Interviewer: The target is NADH-ubiquinone oxidoreductase chain C from Dehalococcoides, possibly just one domain of it: MTAVLDYPQLKAALSKELPGIEIQADGSFLLVSPEDMHKVCERLTSLPSIQMDYLTNLTAADYSEYIEIIFHLNSITHNTSATVKTRLTDKKNPKMASVVDIWRGAELQEREIYDLFGVFFENHIGLKRIFLWEGFEGYPLRKDFVNGH

The starting design is a 93-residue minibinder: MSEKEKVLKKLAAGEGLDSLENVEKYLELIEKYGFDEDPLQKQLGQGLKELRFLYKIKKRVKDEEDKKLVDEHIEKAKKEYHKVGDRIKKRNQ

The two are predicted to dock like this:
């Protein structure tokens, strides 16, 4: 039987390449800290057995304790897919490194998340609002957003 | 051929991916029939969600540089969708 890549196996492969980085495997996703996420994403694309070469969806969800960023990845070469998450606990100043240098498909989705959730993606050279106008106050998909200021 | 197989063949052909309306209709078919049995079917669904996002942005952006950028992403997403569709068609031959 050809080895089937699952989340424990994915975690094990990444941990071999990235000693000292905490990676949590759930049955349905990997969880990585925001400060380690860019490095993990690089390895997800570069390891031959993994080759997550396409980002099809990048989304956010606002929870009480954090803003969760969710990466939906495909390996077209291996016909596999994976979900990787990170959690931004500083909801007053939520930020992480952009992954546009890894997957160009993130470019507009990071702008959407910035626009609607206020997450700042460091090193995104074109980060600006895309749905709302420049002077709009606040981030409408945040739970703490108040209409009609 | 079952009704589900006929619909999957239609989705894999990827005709009419040039409008939000058609992309929404294809997503409704995925919800109805649950095409998530293998990675290729999952990739079709993810590609349609990407196209839906891009077409929704296209409707709202007014900046000409943004319009051009969105169109570039749409064409790449359509190309990747068709690659997956072609693999599904070859699997059935």

Where do they meet?

Designer: The binder's third and fourth helices lie across the target's strand residues Y54, T56, N74 and N79, its helical stretch from R104 to E112, and its loop residues I76, I130 and F131. Every structure here, and every gain, loss or tie, is computed rather than measured.

Interviewer: Would Q43P with L69R strengthen the binder's grip?

Designer: No, the predicted grip weakens. In the starting binder, Q43 in helix 3 rests against target N74, and L69 in helix 4 against target E107 and L108. The variant has no reliable bound position. Proline may disturb the helix and arginine may suit the leucine's place poorly, but their effects can't be separated.

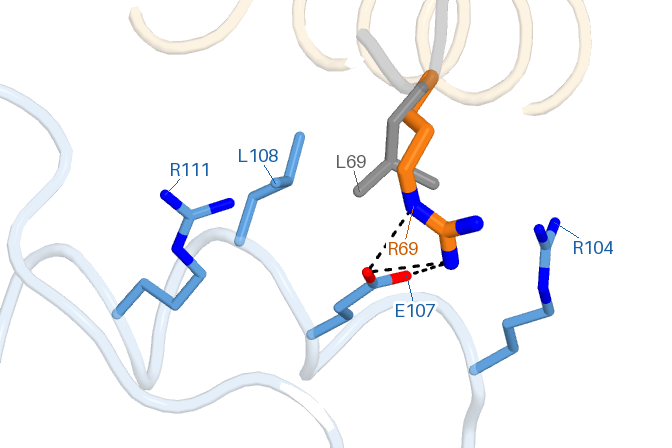
L69R beside target R104, E107, L108 and R111, with the old side chain gray, the new one orange and target residues blue. Each close-up shows one of several predicted models, with close polar atoms joined by dashes; the text follows the consensus of the predictions, so the two can differ.

Interviewer: Does L69P hurt binding?

Designer: Yes, predicted binding suffers badly, again without a trustworthy pose. Proline lacks the backbone NH that a helix uses for hydrogen bonding, and it probably can't replace leucine against target L108.

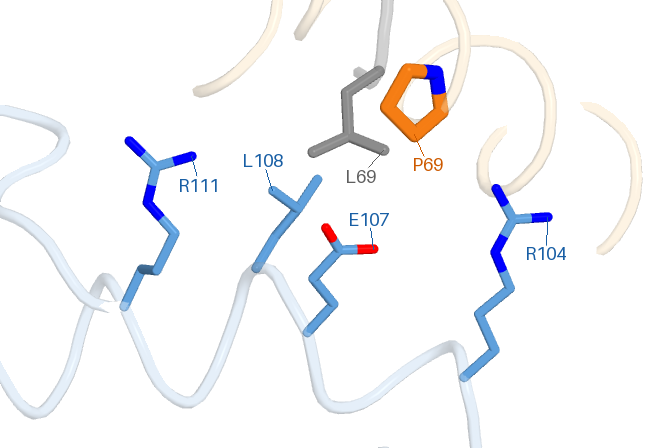
L69P beside target R104, E107, L108 and R111.

Interviewer: Would you expect L69Y to loosen the hold?

Designer: Yes, the modelled hold loosens greatly, and the binder's placement is uncertain. Taken together, these variants suggest that position 69 suits a moderately sized aliphatic side chain. The starting design stays.

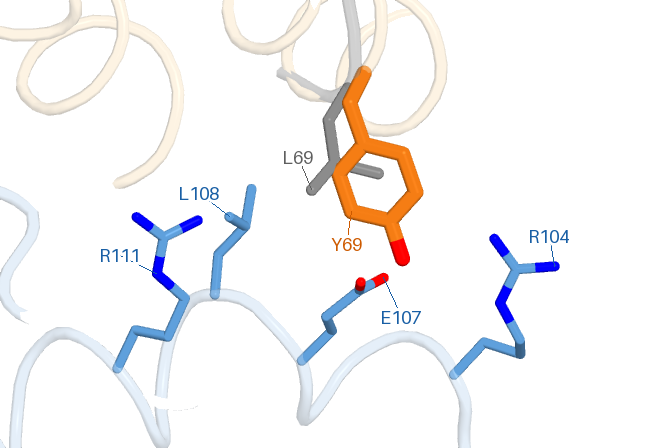
L69Y laid onto the earlier design's pose, with target R104, E107, L108 and R111.

Interviewer: What's the effect of Q46D with K76D?

Designer: Positive, by prediction, making this the best design so far. In helix 3, Q46 lies against target T56 and H72, whereas D46 meets target Y54 and hydrogen-bonds to N74. In helix 4, K76 only grazes target Y54, whereas D76 forms a salt bridge with target R104. The pose also shifts, bringing the binder against target M1 and T2, so neither change gets sole credit.

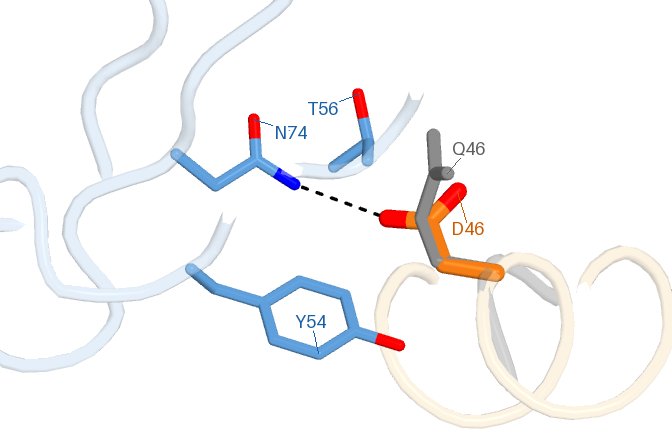
Q46D with target Y54, T56 and N74, the old binder laid onto the new pose.

Interviewer: In which direction does I57M push binding?

Designer: Upward in the predictions, and it carries forward. Isoleucine at this helix 3 position touches target I130 and F131. Methionine keeps both and reaches target L108, plausibly because it is longer and more flexible. The binder shifts again, its V70 meeting target L108 and its F53 trading that residue for target E112.

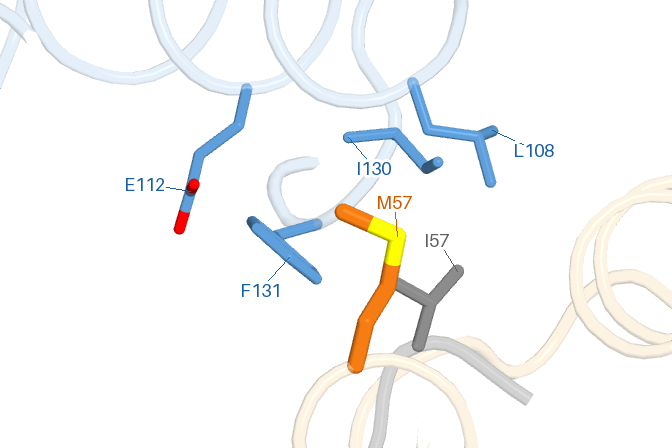
I57M among target L108, E112, I130 and F131.

Interviewer: Do P39D and E50N make the binder stick better?

Designer: No, predicted binding stays roughly where it is, and neither is kept. Both helix 3 positions retain their roles: 39 still touches target N79, and 50 still hydrogen-bonds to target Y54.

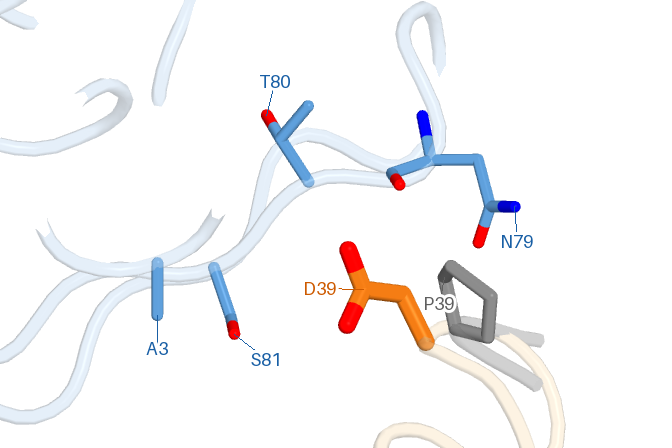
P39D near target A3, N79, T80 and S81.

Interviewer: Would K25E with H73A strengthen the grip?

Designer: No, the computed grip weakens, so both are dropped. Position 25, in helix 2, makes no lasting target contact either way. H73, in helix 4, lies against target R104 and L108 and hydrogen-bonds to E107. Alanine merely brushes L108, and binder L69 loses its packing too. That points to H73A, though it isn't isolated.

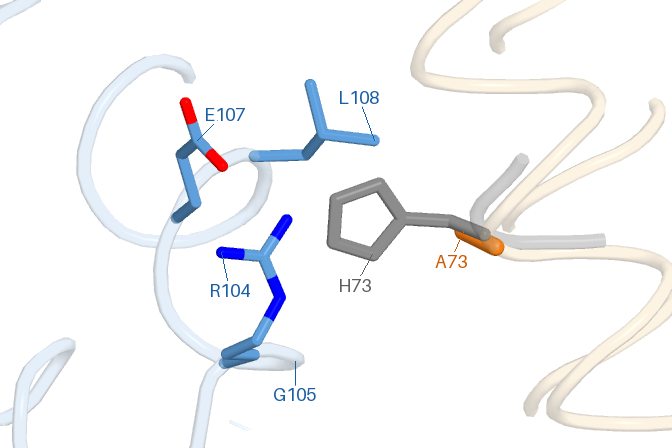
H73A facing target R104, G105, E107 and L108.

Interviewer: Does D38W hurt binding?

Designer: No, predicted binding is essentially unchanged, and D38 stays. This loop aspartate hardly reaches target N79, and tryptophan finds no consistent partner for its large ring.

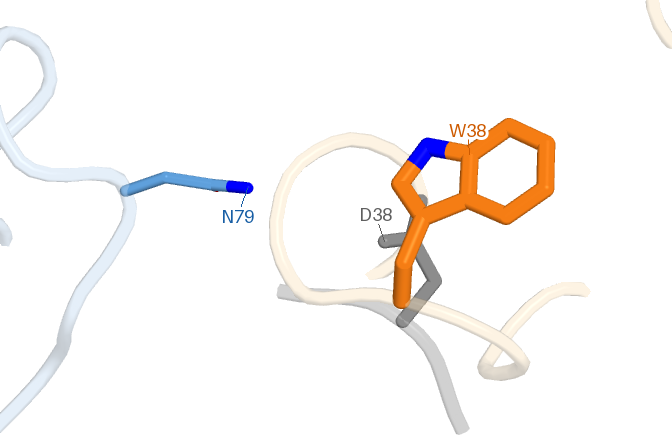
D38W near target N79.

Interviewer: Would you expect E80F to loosen the hold?

Designer: No, the modelled hold tightens greatly, giving a new best design so far. Glutamate at this helix 4 position touches only target Y54, while phenylalanine also covers T56, N74 and I76. Binder E50 gains packing against target Y54 and T56, and binder K83 against target I76. This partly nonpolar patch may prefer an uncharged neighbor.

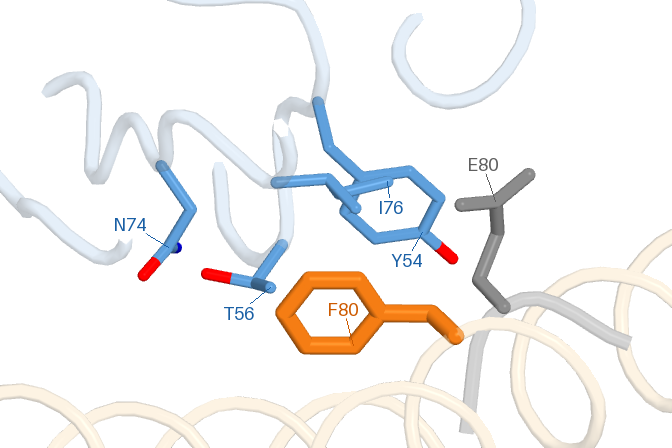
E80F against target Y54, T56, N74 and I76.

Interviewer: What's the effect of H73Q with D76L?

Designer: Negative, as computed, so neither stays. Glutamine still touches target L108, but bonds to the target's R104 backbone in place of histidine's bond to E107. Leucine gives up the salt bridge to target R104 and scarcely reaches Y54. Either change in helix 4 could be responsible.

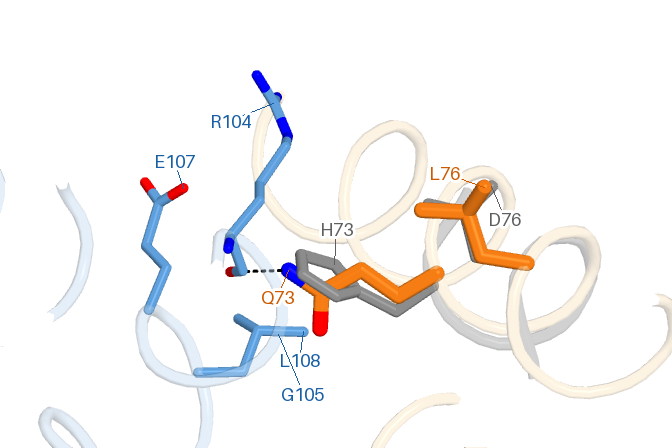
H73Q and D76L with target R104, G105, E107 and L108.

Interviewer: Which way do F53Q and F80Q push binding?

Designer: Nowhere much in the predictions, and both phenylalanines remain. In helix 3, Q53 loses the ring's contacts with target Q109 and E112, though binder M57 picks up E112. Q80 keeps target Y54 and I76 but loses T56 and N74. The contacts don't readily explain a tie. Perhaps shedding the charge at 80 matters more than having a ring.

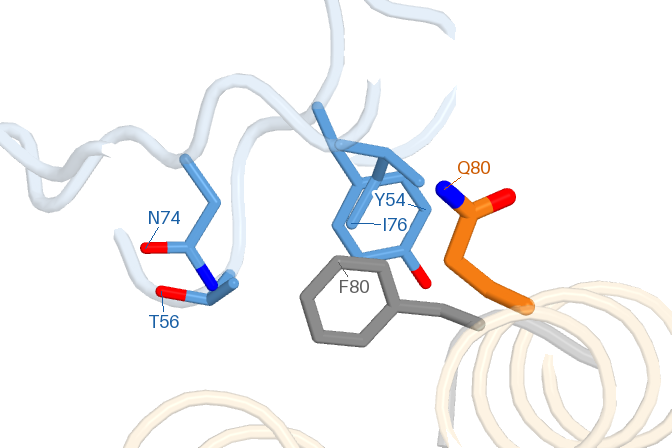
F80Q against target Y54, T56, N74 and I76.

Interviewer: Does E50N alone make the binder stick better?

Designer: No, predicted binding worsens, so E50 stays. Asparagine keeps the hydrogen bond to target Y54 and the contact with T56, and adds a bond to Q109, but no longer packs against Y54. That packing arrives with E80F, which might explain why the earlier variant containing E50N ties, although P39D clouds the comparison.

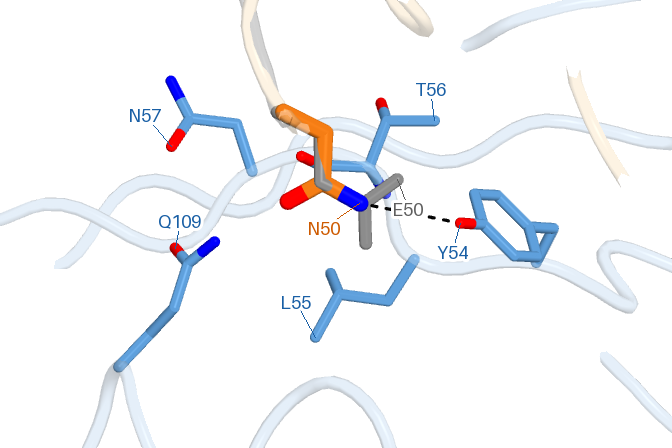
E50N among target Y54, L55, T56, N57 and Q109.

Interviewer: Would D46P with K83H strengthen the grip?

Designer: No, the expected grip weakens, and both are set aside. D46 by now rests on target T56, while proline meets Y54 and N74 instead. In helix 4, histidine loses lysine's contact with target I76. Binder L40 also leaves target N79, and binder Q43 loses its bonds to the target backbone at S75 and T80. Proline may be distorting helix 3, but K83H could contribute.

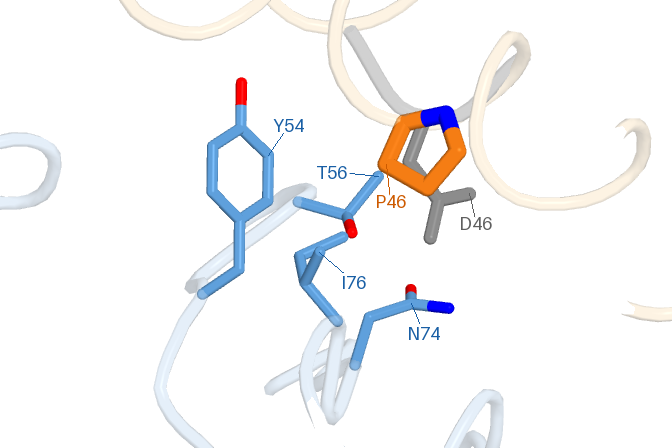
D46P with target Y54, T56, N74 and I76, the old binder laid onto the new pose.

Interviewer: Does D76P hurt binding?

Designer: No, computed binding is about the same, and D76 is retained. Proline loses the salt bridge to target R104 and only skims Y54, while binder D66 gains a contact with target I130. Why a helical proline is tolerated here is unclear, but that salt bridge appears dispensable.

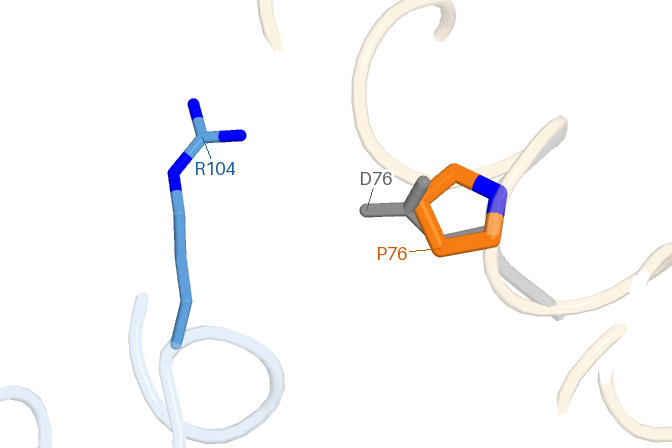
D76P beside target R104.

Interviewer: Would you expect D36E with Q43N to loosen the hold?

Designer: No, the predicted hold tightens, and both are kept. Loop position 36 has no stable target contact before or after. Binder Q43 touches target N79 and bonds to the backbone of S75 and T80. The shorter asparagine keeps the T80 bond and makes one to target N74, as binder D46 now does too. This network plausibly explains the gain, though D36E can't be excluded.

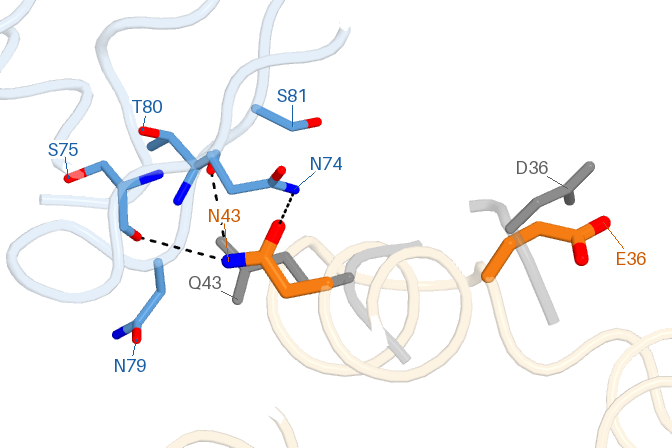
Q43N and D36E with target N74, S75, N79, T80 and S81.

Interviewer: Which design ranks best overall?

Designer: The one carrying D36E, Q43N, Q46D, I57M, K76D and E80F, predicted to bind far better than the start: MSEKEKVLKKLAAGEGLDSLENVEKYLELIEKYGFEEDPLQKNLGDGLKELRFLYKMKKRVKDEEDKKLVDEHIEDAKKFYHKVGDRIKKRNQ

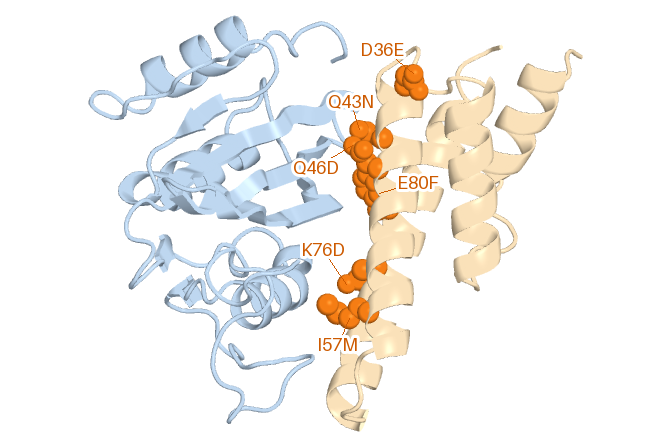
The whole final complex, target pale blue and binder pale orange, with side chains that differ from the start as orange spheres.

Interviewer: What does this target want from a binder?

Designer: The predictions favor two helices that combine nonpolar packing with hydrogen bonds. Around target L108, I130 and F131, they favor a flexible methionine at binder position 57 and leucine at 69, with histidine at 73 bonding to target E107. Over target Y54 and I76, they favor an uncharged residue at 80, with the clearest support for phenylalanine, alongside glutamate at 50. Near target N74, they favor short polar side chains, asparagine at 43 and aspartate at 46. Binder D66, E72 and D76 pair with the target's arginines, though D76 seems replaceable.

They disfavor proline or tyrosine at 69, and shortening E50 to asparagine once F80 is present. Replacing H73, or putting proline at 43 or 46, also looks unfavorable, but that evidence comes only from paired changes.